# Designing a minibinder against a Sphingobacterium plasmid mobilization protein

The starting design is a helical minibinder of 86 residues with no well-defined position on its target, a plasmid mobilization protein from Sphingobacterium. Nothing here has been tested in the lab: all structures and effects on binding are computed.

Target sequence: MKKENLNKKVEVRFSPSDFQRLKSLSKSANMSISRYIRTACFNKKVEAKFTNEERAFFRNLSMIGNNLNQIAKSINSQIKDNTIEFRLTNSLDHLDFFINKLLKDDSQDH

Starting binder: SEELRGLRALRRLLRRLPPDDPDVRAVRELHDGKRRAVAALEDAGGPEALDEVAREISRAIDLIATFIGRRFGPEAADEFRREVAQ

Backbone model:
């Protein structure tokens, strides 16, 4: 990307206050306005358009991953309490439910 | 439920892929890692079993992030890792 010719143009209008903010942001970042705009567009996450099913899948995996990571942090920091094995079993069962739904035929799921 | 619809849609996609596709393998590896974690808890118990389970959890998170990256792009994988880290 760095060595590609920049030969496409887009015209964009800003309000005066937004333009002053853009100038301030690019100056603080030690960039030209043009480079700042390109950097913000391509290095910042833009919300991807997912189907409703894909959003549900992503949310469920994120929730399972967060629960599992919190348990792993407790184990790795050697904070032992009497709930660790219960929370772990519960989280692994939840993950198992997802895996089995992905691997098995819907008609054969219980 | 919304969970089941999401899983069915992903399953339909996975069934169109060859068995050795990286995404199919990742789901199977995730299953196998879960089985190893459960076996470690059943066989030994105690601190060493918990350490092995923690390693399997870390591997599972990496597998899921890689799967998301292949299916939904690297920005989605980064978002997943950030949400998991919270």

Each mutant is built on and compared with the current lead, initially the starting design. All changes are in the binder.

## Glu2Val/Ala54Gln/Glu79Asp/Gln86Met

These changes leave predicted affinity about the same. They span both termini and helices 3 and 4, but the binder still has no reliable placement. None is kept.

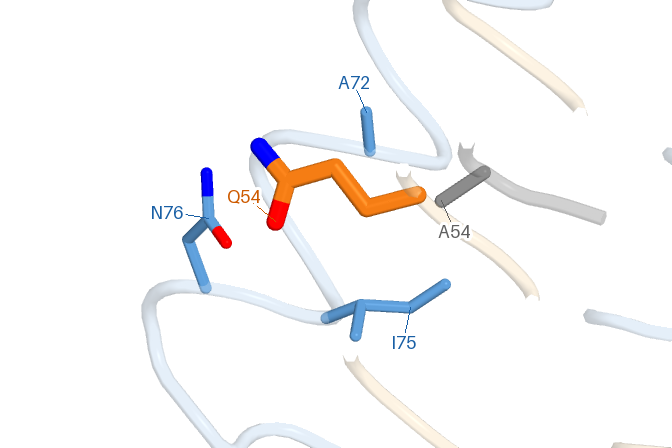
Ala54Gln near target Ala72, Ile75 and Asn76, with the old side chain gray, the new one orange and target residues blue. Dashes in these pictures mark polar contacts in a single prediction; a bond that most other predictions lack is treated as absent in the text.

## Glu3Leu/Arg11Met/Arg28Tyr/Ile64Thr

This mutant is predicted to weaken binding and is dropped. It removes charges from helices 1 and 2 and makes position 64 in helix 3 more polar. Neither design docks convincingly, so contacts offer no explanation.

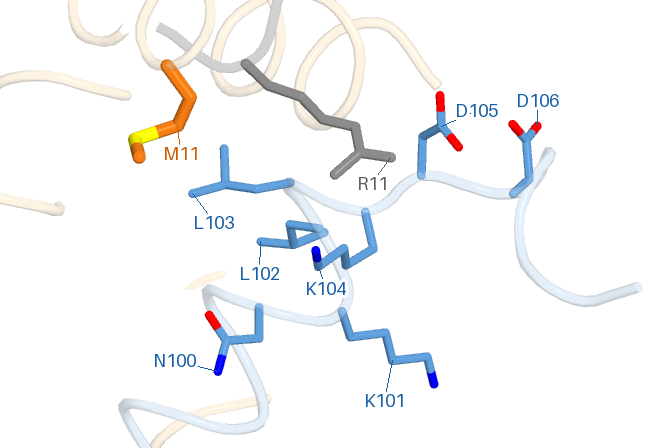
Arg11Met near target Lys101, Leu102 and Asp106.

## Val27Thr/Lys34Glu/Leu41Ser/Val84Ala

Predicted affinity is lower, and the starting design stays. Helix 2 loses hydrophobic side chains and has a charge reversed, while helix 4 loses bulk. Less nonpolar surface may hurt, but there is still no dependable pose to check.

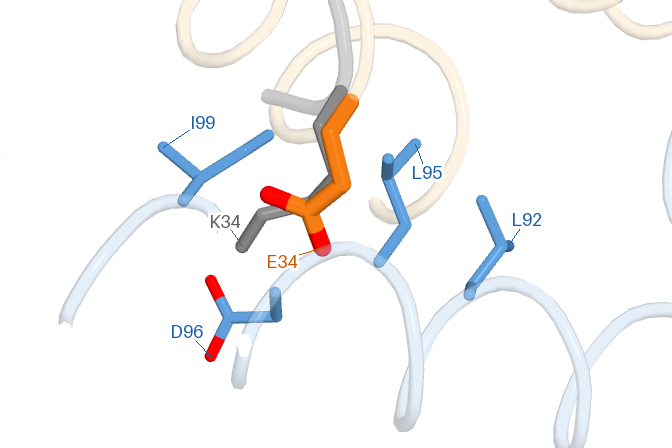
Lys34Glu near target Leu92, Leu95 and Asp96.

## Leu10Met/Leu13Arg/Lys34Leu/Ala54Leu

The modelled interaction gets stronger, and this mutant becomes the current lead. The binder now takes a defined position. Leu54 in helix 3 packs against target Ala72 and Ile75, and Leu34 in helix 2 grazes target Leu92, a neighbor that plausibly suits leucine better than lysine. Met10 and Arg13 in helix 1 make no consistent contact. The gain belongs to the set as a whole.

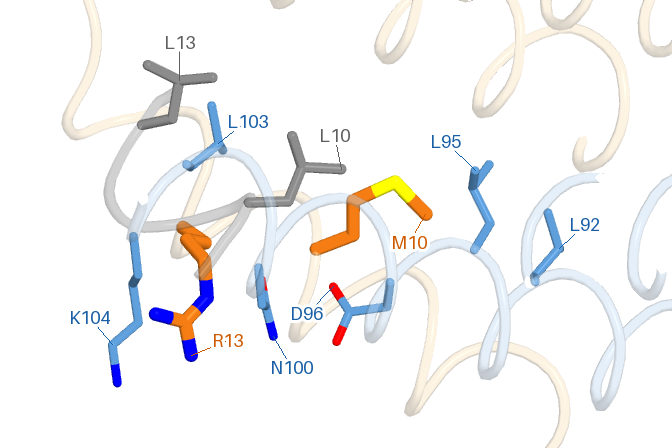
Overlay of Leu10Met/Leu13Arg, with target Leu92, Leu95, Asp96 and Leu103.

## Leu7Val/Arg13Tyr/Ile64Val/Ala85Ile

The combination is predicted to be damaging and is discarded. In the current lead, Ile64 rests on target Leu61, Ala85 brushes target Asn69, and Leu7 and Arg13 have no regular partner. The mutant loses its defined pose. Shortening residue 64 may contribute, but that change is not isolated.

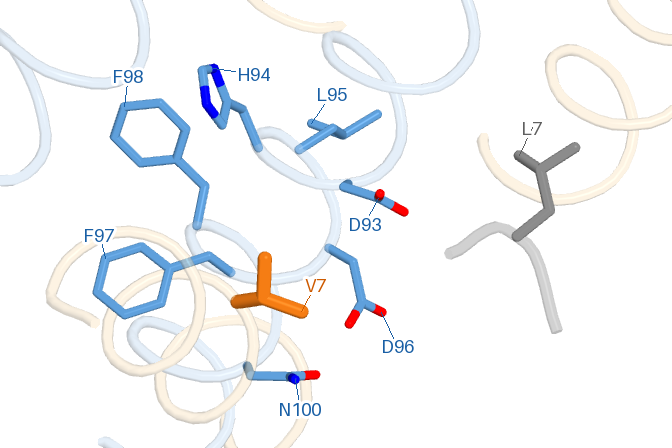
Overlay of Leu7Val, with target Leu95, Phe97 and Phe98.

## Ile64His

Ile64His alone lowers predicted affinity and is not kept. Isoleucine's packing against target Leu61 gives way to an uncertain placement of the whole binder. A polar ring probably fits this hydrophobic spot poorly.

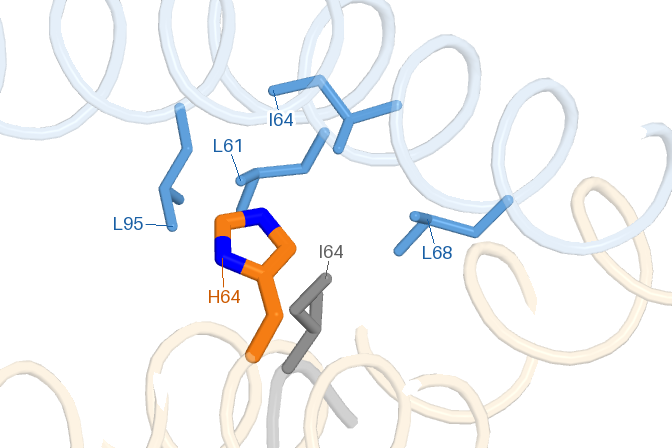
Overlay of binder Ile64His, with target Leu61, Ile64, Leu68 and Leu95.

## Leu54Ala

Reverting Leu54 to alanine is predicted to be tolerated, with no clear gain or loss. Alanine keeps the contact with target Ala72 but loses target Ile75. Elsewhere, binder Arg13 and Arg28 reach target Glu54 and Leu103 respectively, and Val84 gains a backbone hydrogen bond to target Asn66. Leu54 stays, though it seems unnecessary for the earlier improvement.

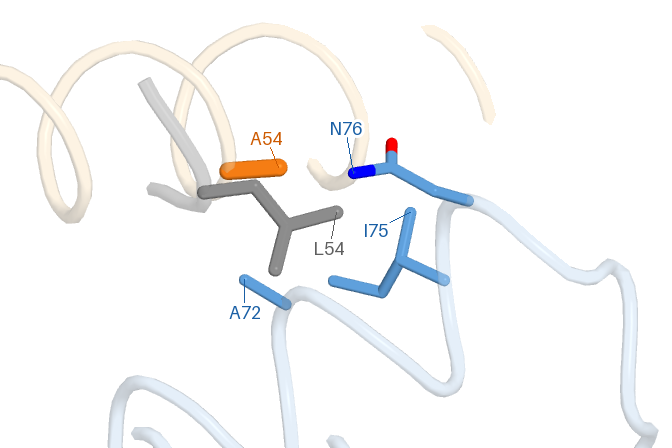
Overlay of Leu54Ala, with target Ala72, Ile75 and Asn76.

## Glu2Ser/Leu7Phe/Leu34Met/Phe67Tyr

Predicted affinity hardly moves, so the current lead stands. Phe7 reaches target Phe98, Lys101 and Leu102, where leucine had no lasting contact. Met34 packs on target Leu92 and Leu95, and Tyr67 on target Phe57 and Leu61, both replacing glancing contacts. Position 2 remains unengaged. Extra packing does not guarantee a better prediction.

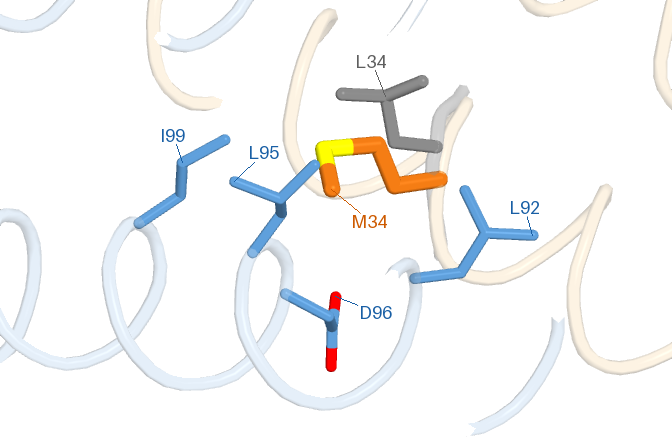
Overlay of Leu34Met, with target Leu92, Leu95 and Ile99.

## Leu41Met/Ile64Tyr

With this pair the modelled interaction gets weaker, and neither change is retained. Leu41 and Ile64 pack against target Leu88 and Leu61 respectively, whereas the mutant has no settled pose. Tyrosine may be too bulky at 64, although Met41 could also be responsible.

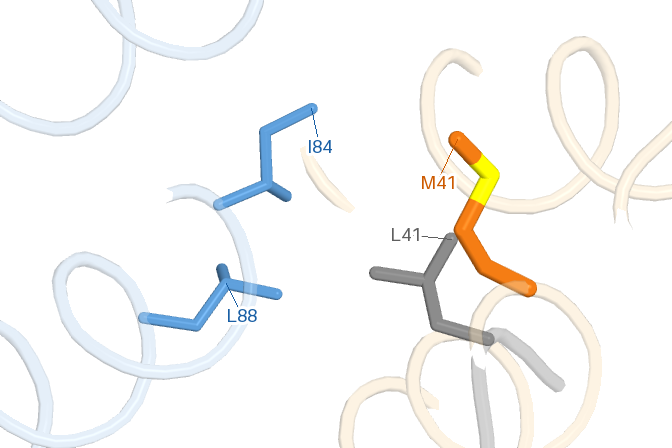
Overlay of Leu41Met, with target Ile84 and Leu88.

## Ala76Leu

Ala76Leu is predicted to strengthen binding and joins the current lead. Alanine in helix 4 only skims target Phe58, while leucine packs against both Phe58 and Phe50, likely covering aromatic surface that a methyl group cannot reach. Binder His31 and Leu34 also gain contacts with target Leu92 and Leu68 respectively, while binder Ile64 loosens from target Leu61.

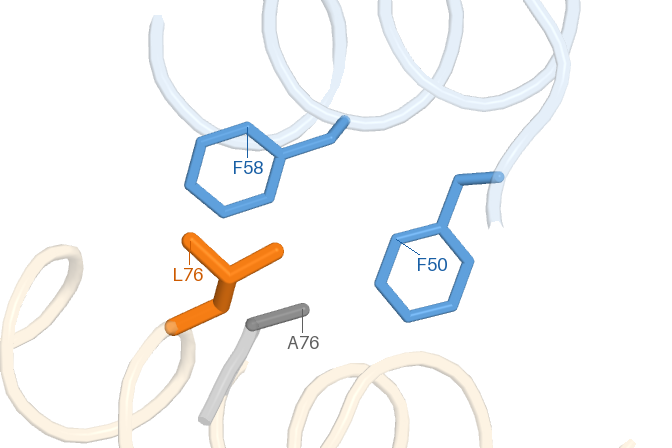
Ala76Leu beside target Phe50 and Phe58.

## Ile64His with Leu76 present

On this background, Ile64His is predicted to be damaging and is set aside. Isoleucine lightly touches target Leu61, Ile64 and Gly65; histidine grazes target Leu61 and Leu95. Binder Leu30, His31 and Leu34 lose packing on target Leu95, Leu92 and Leu68. New contacts from binder Leu7, Val24 and Glu42 apparently do not compensate, suggesting that histidine unsettles the neighboring hydrophobic interface.

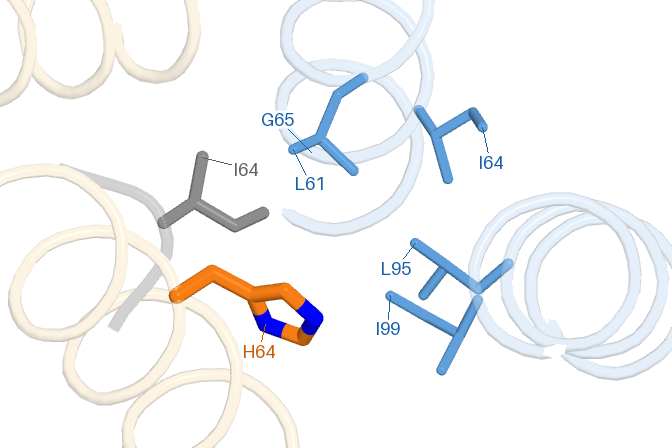
Binder Ile64His among target Leu61, Ile64, Gly65 and Leu95.

## Glu2Gln/Leu50Ile/Ile61Lys/Phe80Met

Predicted affinity is far lower, and the mutant is abandoned. In the current lead, Leu50 packs on target Ile75 and Ile84, Ile61 on target Asn69, and Phe80 on target Ser62 and Gly65; Glu2 just reaches target Ala56. No reliable pose survives. Burying a lysine at 61 and removing the ring at 80 are both plausible causes.

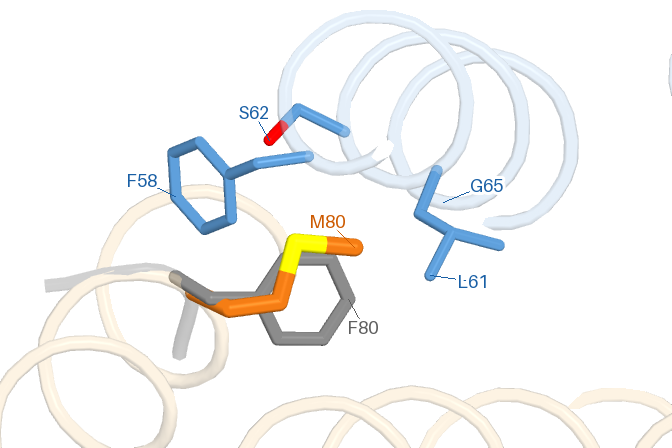
Phe80Met near target Phe58, Leu61, Ser62 and Gly65.

## Ala9Arg/His31Gln

Together these changes are predicted to be advantageous, and both are carried forward. Arg9 keeps alanine's contact with target Glu53 and adds a salt bridge to it. Gln31 preserves histidine's hydrogen bond to target Asp96 and its packing on Ile99, while shifting from target Leu92 to Leu95. Binder Arg11 also pairs with target Asp109, and binder Ile64 regains target Leu61. Better charge matching may explain the gain.

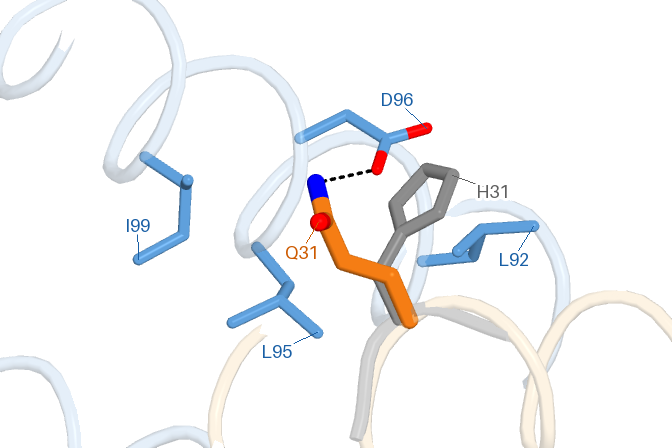
His31Gln beside target Leu92, Leu95, Asp96 and Ile99.

## Glu42Arg/Leu50Glu/Ile64Met/Glu75Asp

Predicted affinity is higher, making this the current lead. Glu42 sat near the like charge of target Glu85; Arg42 forms a salt bridge with it and a hydrogen bond to target Thr89. Turning repulsion into attraction is a likely benefit, though it is not tested alone.

Glu50 and Met64 maintain packing on target Ile75 and Leu61 respectively, and Asp75 gives up a faint contact with target Lys49. Binder Ile68 gains target Leu61 as Phe67 loses it, and Glu79 and Phe80 gain target Phe58. Binder Arg11 loses its polar links to target Lys101 and Asp109.

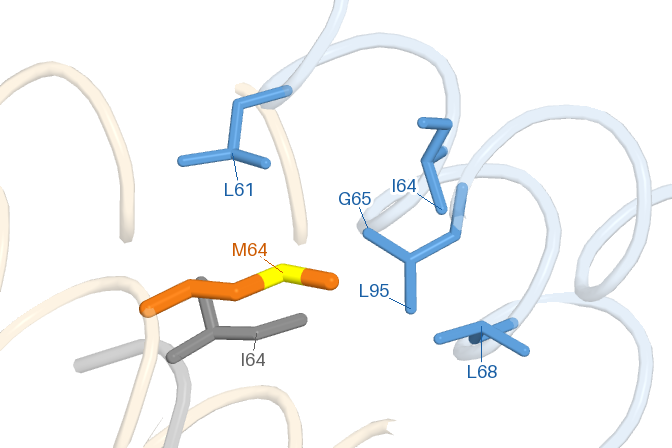
Binder Ile64Met among target Leu61, Ile64, Leu68 and Leu95.

## Leu7Val/Met10Ile/Leu14Tyr/Met64Lys

The modelled interaction gets much weaker, so these changes are dropped. The binder shifts and helix 1 largely disengages. Val7 loses target Phe98, Ile10 loses methionine's packing on target Glu53, Glu54, Phe57 and Leu102, and Tyr14 trades target Leu102 for a slight touch on Glu53. Binder Arg9 and Arg11 lose contacts too. Lys64 still packs on target Leu61 and hydrogen-bonds to its backbone, but brings a charge into nonpolar surroundings. Either region could account for the loss.

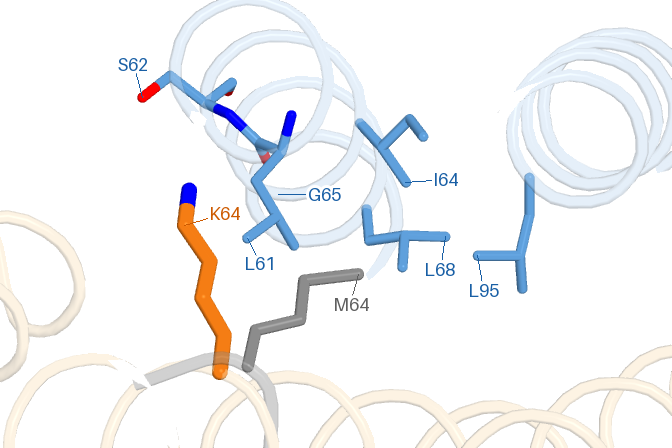
Met64Lys near target Leu61, Ser62, Leu68 and Leu95.

## Gly69Ala/Asp75Glu

This pair is predicted to be roughly neutral and is not adopted. Neither position holds a steady target contact before or after. Binder Leu7 loses target Phe98 and Arg9 loses its salt bridge to target Glu53, so those contacts may be dispensable.

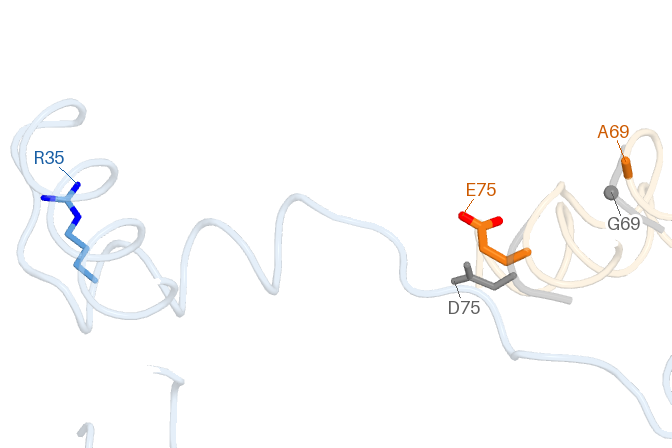
Gly69Ala/Asp75Glu, with target Arg35.

## The final design

The best design is the Glu42Arg/Leu50Glu/Ile64Met/Glu75Asp mutant, which also carries Leu10Met/Leu13Arg/Lys34Leu/Ala54Leu, Ala76Leu and Ala9Arg/His31Gln. Its predicted affinity is far higher than that of the start, and its interface is modelled with confidence.

Final binder: SEELRGLRRMRRRLRRLPPDDPDVRAVRELQDGLRRAVAALRDAGGPEAEDEVLREISRAIDLMATFIGRRFGPDLADEFRREVAQ

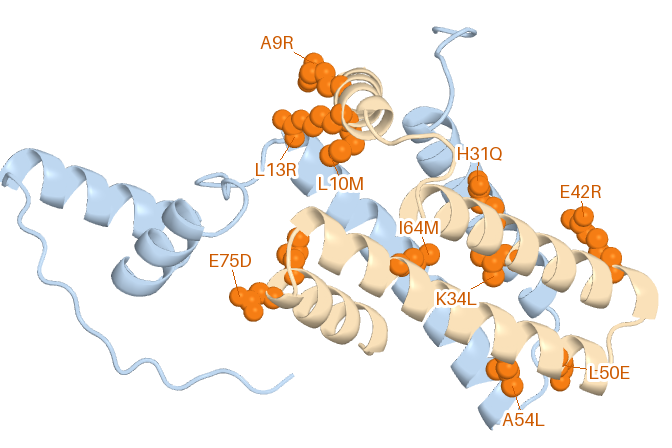
The final complex, with the target pale blue, the binder pale orange and side chains that differ from the start as orange spheres.

## What the target wants from a binder

The predictions favor broad hydrophobic coverage from all four binder helices. Met10 and Leu14 meet target Leu102, while Val27, Leu30, Leu34 and Val38 follow target Ile99, Leu95, Leu92 and Leu88. Ile57 covers target Leu68, Ile71 and Ala72, and Met64, Phe67, Ile68, Phe72 and Phe80 surround target Phe57, Phe58 and Leu61. The clearest single gain is leucine at 76, against target Phe50 and Phe58. Position 64 does best with isoleucine or methionine, while 54 accepts alanine or leucine.

Around this core, the favored design answers acids with arginine: binder Arg9, Arg13, Arg15, Arg35 and Arg42 pair with target Glu53, Glu54, Asp105, Asp96 and Glu85 respectively. Gln31 adds a hydrogen bond to target Asp96.

The predictions argue most directly against histidine at 64. With less certainty, since these changes came in groups, they also disfavor other polar, charged or aromatic residues there, lysine at 61, an acid at 42, and valine at 7 combined with isoleucine at 10 and tyrosine at 14.